The target was the flagellar biosynthesis regulator FlaF from Fodinicurvata.

Target sequence: MTDSISPSMSKAYLNAYAQAQSMRSVRSREADIFRRVIWGLKEARKSGERMQTVRAISDARRLWGVVHDSVVHPENHYPDQLKASLASIALTVLREVQSEEPDLDFLISVTASVGEGLDDAPSSSSAENS

Starting nanobody, numbered sequentially along the chain: QVQLQESGGGLVQPGGSLRLSCAASGFTPDIILSRWYRQAPGEEREFVAFIFIKFNISNYADSVKGRFTISRDNGKNTLYLQMNSLKPEDTAVYFCVADTGPDGKSWGQGTQVTVSS

Predicted starting complex, target first:
């Protein structure tokens, strides 16, 4: 039960989750990639093995590069505020993976947070309301 | 450069609560990401929590989930860490960190939290 909803979650997010399930197959491919990257980072943290860590960080870099490129693409159909959020997060994570000693716990935490949000991300207009 | 100052640390008994503050000053561009870290004597710094301020997206290390809450005030210049149900294992110097984009990270000086009877 690590998916406890923060106190700031609203009923709007729960309603959006129900709508997002009708688009599950598209979101499922994206969510699978996030889960795989999270798993790799956790295994590297557990083992401490250098090459496994290098591979996990490289996979995270690839994922977040794709996320960034996808949300800045002119034909991305996500709401503008979500695109801006993901672009900003992706750039921040990309700087972290290029640092001298990337923080694996931060990378796991942020990748899980965004991956869970994409599973729940709605097609509804609630994300576009000011 | 943004300058960060933590406050609110102190001595508290197990089960108690503290609220840490991190005030930003100086030239304060939009802070994109803020984090809390902690470091106990003889140990490496440990990630505690992050928040992407503009988007109010946050998460926590497993060791503090359900007990700690990261937040900010409406003015955007003060970050908080509410720490409840404190344990001796939470004893550490707590640092806030701000990421302002290409200029990298700014660190505060730290505030001591001691959980002891």
């Amino acid at each position: 039960m690590t998916d406890s909803i923060s106190p700031s979650m609203s009923k709007a997010y729960l309603n959006a989750y129900a709508q997002a399930q009708s688009m599950r197959s598209v979101r499922s491919r994206e969510a699978d990639i996030f889960r795989r990257v999270i798993w790799g980072l956790k295994e590297a943290r557990k083992s401490g093995e250098r090459m496994q860590t290098v591979r996990a960080i490289s996979d995270a870099r690839r994922l977040w590069g794709v996320v960034h490129d996808s949300v800045v693409h002119p034909e991305n159909h996500y709401p503008d505020q979500l695109k801006a959020s993901l672009a900003s997060i992706a750039l921040t994570v990309l700087r972290e993976v290029q640092s001298e000693e990337p923080d694996l716990d931060f990378l796991i935490s942020v990748t899980a947070s965004v991956g869970e949000g994409l599973d729940d991300a709605p097609s509804s207009s609630s994300a576009e309301n000011s | 450069q943004v300058q960060l100052q933590e406050s609110g640390g102190g001595l508290v008994q197990p089960g108690g609560s503290l609220r840490l503050s991190c005030a930003a000053s100086g030239f304060t561009p939009d802070i994109i990401l803020s984090r809390w870290y902690r470091q106990a004597p003889g140990e490496e710094r440990e990630f505690v929590a992050f928040i992407f301020i503009k988007f109010n997206i946050s998460n926590y290390a497993d060791s503090v989930k359900g007990r700690f809450t990261i937040s900010r005030d409406n003015g955007k210049n003060t970050l908080y860490l509410q720490m409840n149900s404190l344990k001796p294992e939470d004893t550490a110097v707590y640092f806030c960190v701000a990421d302002t984009g290409p200029d990298g990270k700014s660190w505060g000086q730290g505030t001591q939290v001691t959980v002891s009877s």

The structures and binding effects described here are all computed predictions, not measurements.

The first candidate combined two binder mutations, Phe50 to Leu in CDR2 and Gly101 to Asp in CDR3, and it underperformed the starting design in silico. Phe50 had rested against the target's Phe106, Ser109 and Val110, while the backbone of Gly101 had hydrogen-bonded to target Arg95. The mutant could not be placed reliably, so its contacts were unknown. Leucine may have covered the patch less well than an aromatic ring, but either mutation could have been responsible. The starting design remained the incumbent.

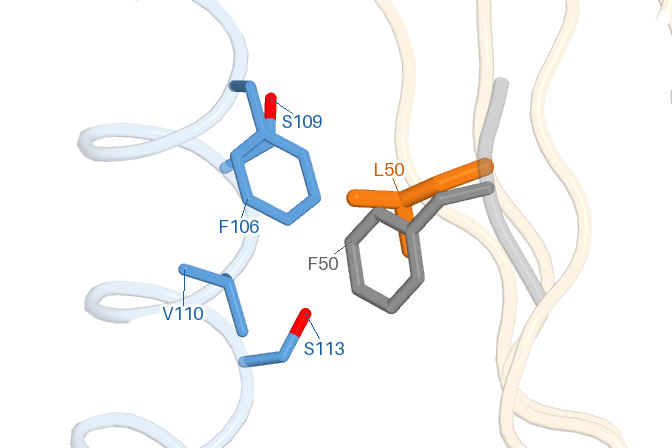
Phe50 to Leu beside target Phe106, Ser109, Val110 and Ser113, with the old side chain gray, the new one orange and target residues blue. In every panel, a dashed line is a polar contact in that particular model; the text goes by what most predictions agree on, which may be fewer bonds.

Pro102 to Gly, in the binder's CDR3, was predicted to be tolerated, with no clear gain. Proline had only grazed target Arg95, whereas glycine hydrogen-bonded to it through the backbone, and the binder shifted on the target. Glycine makes a loop more flexible, so the cost of ordering it may have offset the new bond. The incumbent was kept.

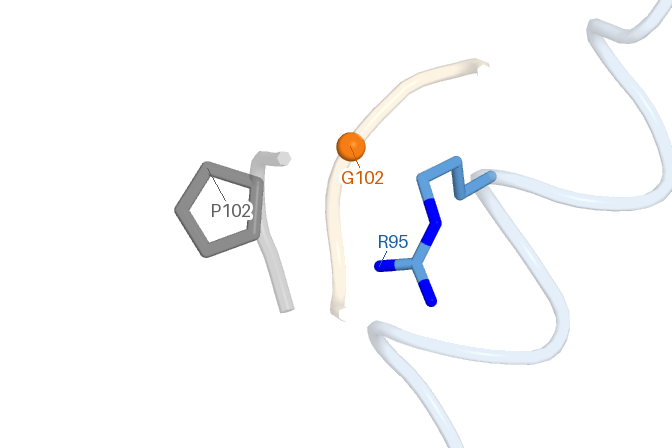
Pro102 to Gly, shown with target Arg95.

A candidate pairing Ile57 to Leu in CDR2 with Thr100 to Ile in CDR3 outperformed the incumbent in silico and replaced it. Leu57 kept the light contacts of isoleucine with target Ile89 and Ser113 and added others with target Met9, Lys11 and Leu14. Position 100 had no consistent contact before or after. Elsewhere, binder Phe55 settled against target Ile89, and binder Asn59 gained a hydrogen bond to target Ser113. The benefit may have come from a better seating of CDR2, though neither mutation was tested alone.

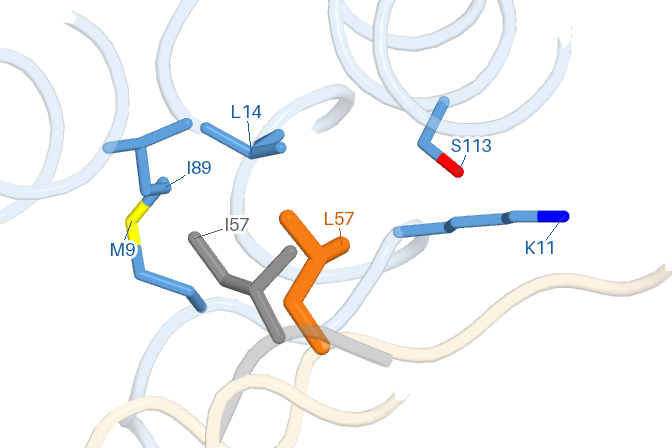
Ile57 to Leu among target Met9, Lys11, Leu14, Ile89 and Ser113.

Together, Arg35 to His in CDR1 and Phe50 to Tyr in CDR2 were predicted to impair binding severely, and both were discarded. Arg35 had formed a salt bridge with target Glu96 and, like Phe50, had leaned on target Phe106. No dependable model of the new complex emerged. Histidine is shorter than arginine and usually neutral, so it would probably lose the salt bridge, while tyrosine would bring a hydroxyl into a largely nonpolar contact.

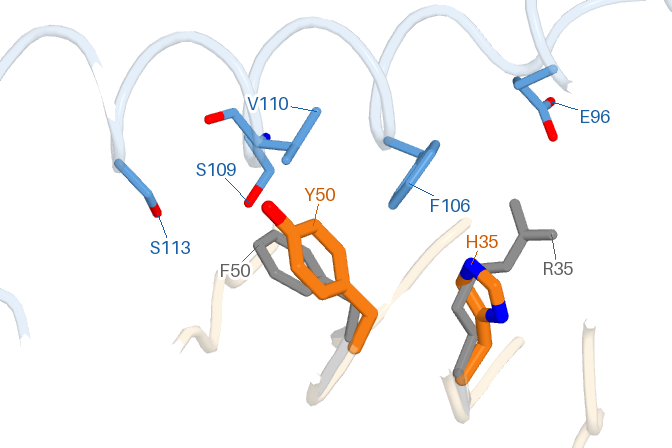
Phe50 to Tyr and Arg35 to His, overlaid on the earlier pose, with target Glu96, Phe106, Ser109 and Val110.

Asp99 to Tyr, in CDR3, was predicted to be highly damaging and was not kept. The aspartate had made a salt bridge with target Arg95, and with tyrosine there the binder's placement became uncertain. Because this mutation came alone, it suggested that the position suited a short acidic side chain much better than a bulky ring, although size and charge could not be separated.

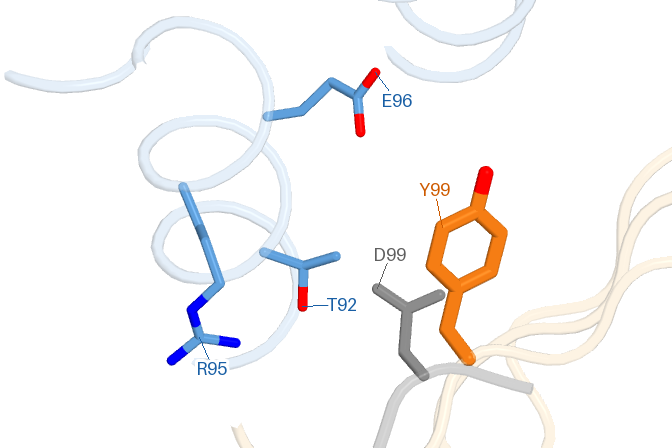
Asp99 to Tyr near target Thr92, Arg95 and Glu96.

With Asn56 to Gln in CDR2 and Lys105 to Arg in CDR3, the next candidate was expected to bind about as well as the incumbent, which stayed. Asn56 had brushed target Ser6, Met9 and Ser10, and glutamine found no lasting partner. The salt bridge from binder Lys105 to target Glu96 dwindled to a faint contact with arginine. That bridge may have been dispensable, perhaps because binder Arg35 also paired with the same glutamate.

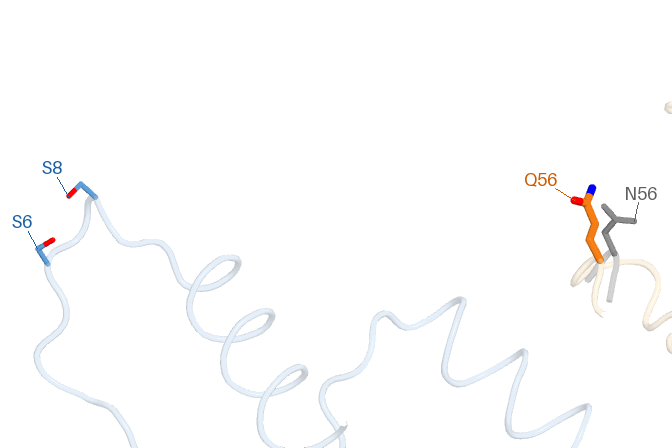
Asn56 to Gln, shown with target Ser6 and Ser8.

Ile32 to Val and Leu33 to Phe in CDR1, joined by Asn59 to Phe in CDR2, gave a candidate that underperformed badly in silico and was dropped. Ile32 had only skimmed target Ser88, but Leu33 had lain against target Thr92 and Phe106, and Asn59 had hydrogen-bonded to the target's Ser113 and the backbone of its Ser109. The mutant had no trustworthy placement. Two new rings may have crowded the interface, and a phenylalanine side chain cannot replace the hydrogen bonds of an amide.

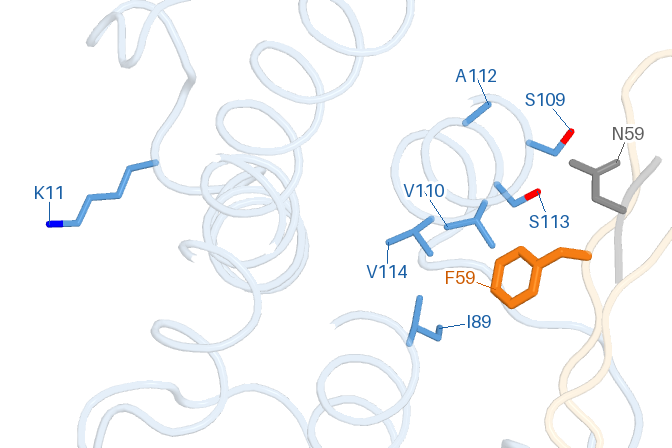
Asn59 to Phe amid target residues including Ile89, Ser109, Val110 and Ser113.

Phe55 to Ser, in CDR2, was predicted to improve binding greatly, and this candidate became the incumbent. The ring had contacted target Met9, Ser85, Ser88 and Ile89, of which serine retained only Met9. Binder Leu33 also lost its packing against target Thr92. These losses did not explain the gain. Possibly the ring had fitted awkwardly against a serine-rich stretch of helix, where a small polar side chain was easier to accommodate.

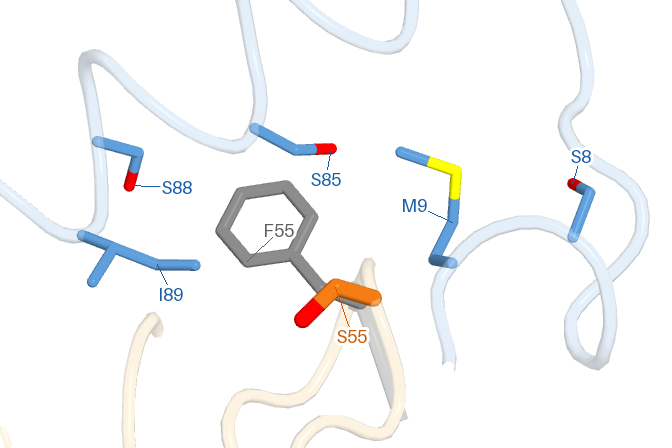
Phe55 to Ser beside target Ser8, Met9, Ser85, Ser88 and Ile89.

Two CDR1 mutations, Ile32 to Asp and Ser34 to Met, were predicted to be advantageous as a pair and were carried forward. Isoleucine had made glancing contacts with target Ser88, Thr92 and Arg95, whereas aspartate hydrogen-bonded to that serine. Position 34 had no persistent target contact in either form. Binder Leu33 regained its packing against target Thr92, while binder Asp99 lost its salt bridge to target Arg95. A carboxylate plausibly suited this polar patch better than a hydrocarbon did, though Met34 could have helped indirectly.

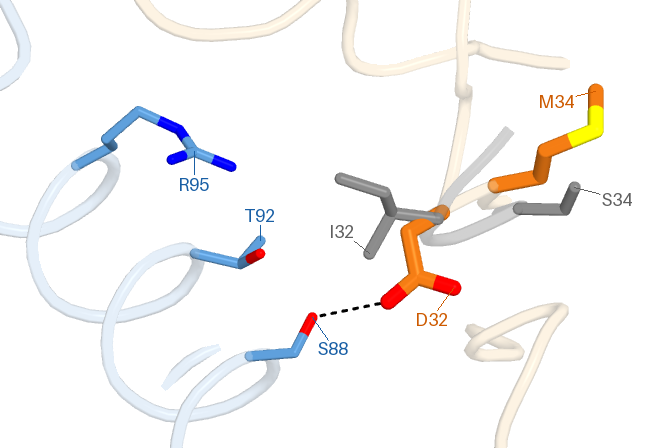
Ile32 to Asp and Ser34 to Met, with target Ser88, Thr92 and Arg95.

Leu33 to Ala in CDR1 came with Gly101 to Arg and Pro102 to Gly in CDR3. The result was expected to be a stronger binder and took over as incumbent. Alanine gave up leucine's packing against target Thr92 and Phe106, keeping just a light touch on the threonine. Arg101 lay against target Leu91, despite nearing the like charge of target Arg95, and Gly102 made less contact with that arginine than proline had.

The binder also shifted. Its Asp32 pressed against target Ser88 and gained a salt bridge to target Arg95, and its Lys54 reached target Ala84, while its Asn59 and Tyr60 lost their hydrogen bonds to target Ser109. A smaller side chain and a looser loop may have allowed this rearrangement. Pro102 to Gly had been neutral alone in the starting design, but no single mutation could be credited here.

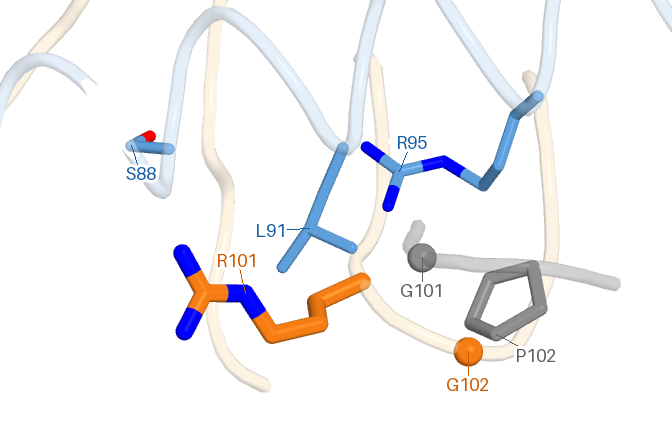
Gly101 to Arg and Pro102 to Gly, with the old binder overlaid on the new pose, near target Ser88, Leu91 and Arg95.

Asn56 to Ser, in CDR2, left predicted binding essentially unchanged, so the incumbent stood. Asparagine had made a marginal contact with target Glu128, and serine held no steady contact. As with the earlier glutamine, the result suggested that this side chain contributed little.

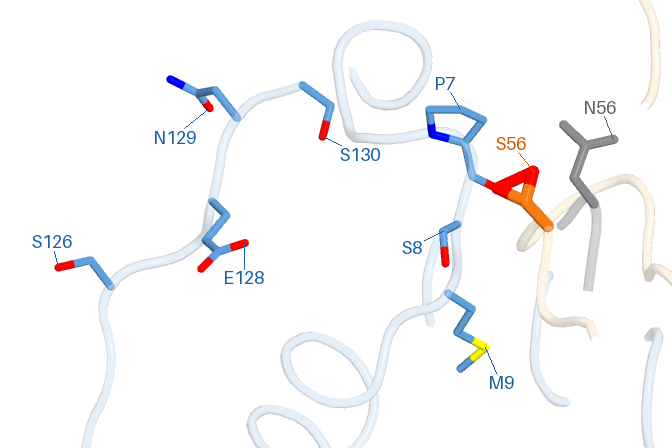
Asn56 to Ser, with target residues including Ser8, Met9, Ser126 and Glu128.

The pairing of Phe50 to Leu in CDR2 with Ile100 to Val in CDR3 was predicted to be very damaging and was rejected. Leucine still reached target Phe106 but lost the ring's contacts with target Ser109 and Val110, and renewed packing of binder Asn59 against that serine did not compensate. Position 100 grazed target Arg95 with either side chain. The lost ring was therefore the likelier cause, in keeping with the earlier candidates that replaced Phe50.

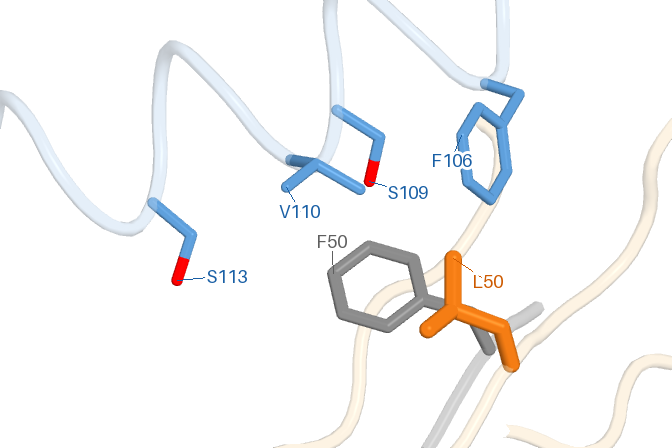
Phe50 to Leu, shown with target Phe106, Ser109, Val110 and Ser113.

A candidate carrying Arg35 to Thr in CDR1, plus Asn56 to Gln and Asn59 to Thr in CDR2, was expected to be a far weaker binder and was set aside. Its position on the target could not be resolved. Threonine was probably too short to reproduce the contacts of Arg35 with target Glu96 and Phe106, and it lacked the charge. The hydrogen bond from Asn59 to target Ser113 may also have been lost. Glutamine at 56, tolerated before, was the least likely culprit.

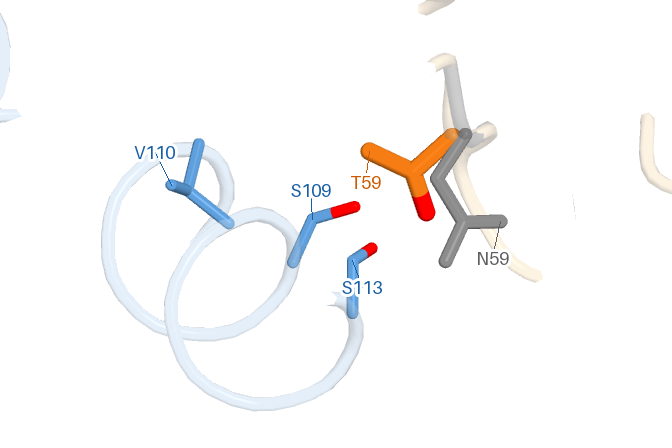
Asn59 to Thr, overlaid on the earlier pose, with target Ser109, Val110 and Ser113.

Asn56 to Glu in CDR2 and Asp99 to Ser in CDR3 together underperformed by a wide margin in silico, and neither was retained. Glu56 made a backbone hydrogen bond to target Ser10, but Ser99 kept only a trace of aspartate's packing against target Thr92. The binder moved, parting its Asp32 from target Ser88 and its Lys54 from target Ala84. Although Asp99 no longer had a salt bridge and sat near the like charge of target Glu96, it may have helped hold the binder in place. An effect of the new charge at 56 could not be excluded.

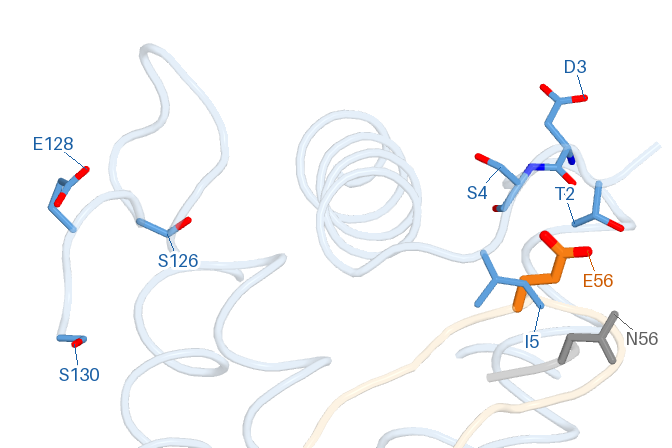
Asn56 to Glu, with target residues including Asp3, Ser4, Ile5, Ser126 and Glu128.

Phe52 to Ser and Ser55 to Lys, both in CDR2, were predicted to impair binding sharply, leaving the incumbent in place. Phe52 had covered target Ile89, Thr92 and Val110, whereas serine merely brushed target Ser85. Lys55 lost serine's light contacts with target Ser85 and Ile89. As the binder shifted, its Phe50 traded target Ser109 for Ile89, and its Leu57 and Asn59 let go of target Ser113. Removing a hydrophobic anchor was a plausible cause, though a long side chain at 55 may have added to the cost.

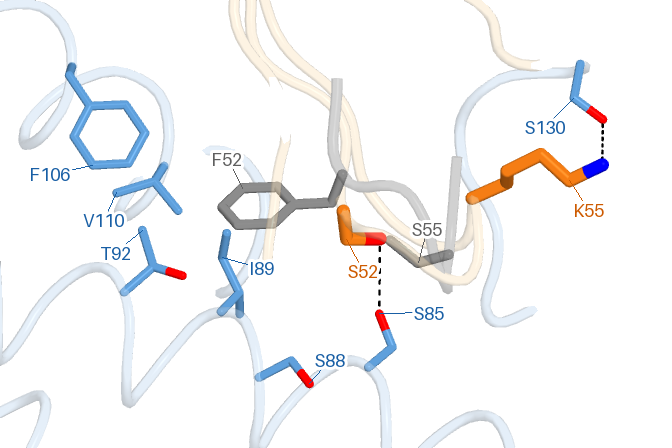
Phe52 to Ser and Ser55 to Lys, with target residues including Ser85, Ile89, Thr92 and Val110.

The best design overall carried Ile32 to Asp, Leu33 to Ala, Ser34 to Met, Phe55 to Ser, Ile57 to Leu, Thr100 to Ile, Gly101 to Arg and Pro102 to Gly. Its interface was modelled with confidence, and it was expected to be a much stronger binder than the starting nanobody.

Final sequence: QVQLQESGGGLVQPGGSLRLSCAASGFTPDIDAMRWYRQAPGEEREFVAFIFIKSNLSNYADSVKGRFTISRDNGKNTLYLQMNSLKPEDTAVYFCVADIRGDGKSWGQGTQVTVSS

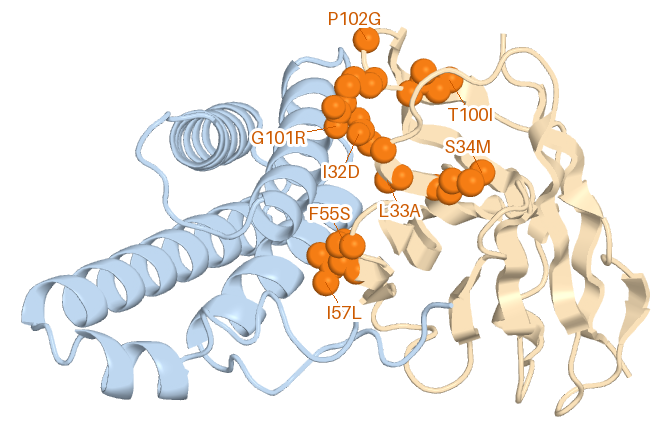
The whole final complex, with the target pale blue, the binder pale orange and the side chains that differ from the start as orange spheres.

Against this target, the predictions favored an aromatic core, with binder Phe50 and Phe52 covering the helical surface formed by target Ile89, Thr92, Phe106, Ser109 and Val110. The framework's Tyr37 and Phe47 extended the interface toward target Asp103 and Asp105, though neither was varied. Around that core, the models favored matched polar partners: a long cation at binder position 35 for target Glu96, an aspartate at 32 for target Ser88 and Arg95, an amide at 59 for target Ser113, and an aspartate at 99 beside target Thr92.

The clearest predicted gain came from a small polar residue at binder position 55. The binder's Ala33, Met34, Leu57, Ile100, Arg101 and Gly102, like its Asp32, were favored only in combination, while its positions 56 and 105 tolerated conservative changes. The predictions argued against bulky rings at binder positions 55 and 99 and, on the evidence of combined mutations, against replacing Phe50, Phe52 or Asp99, shortening Arg35, or placing large aromatic side chains at 33 and 59.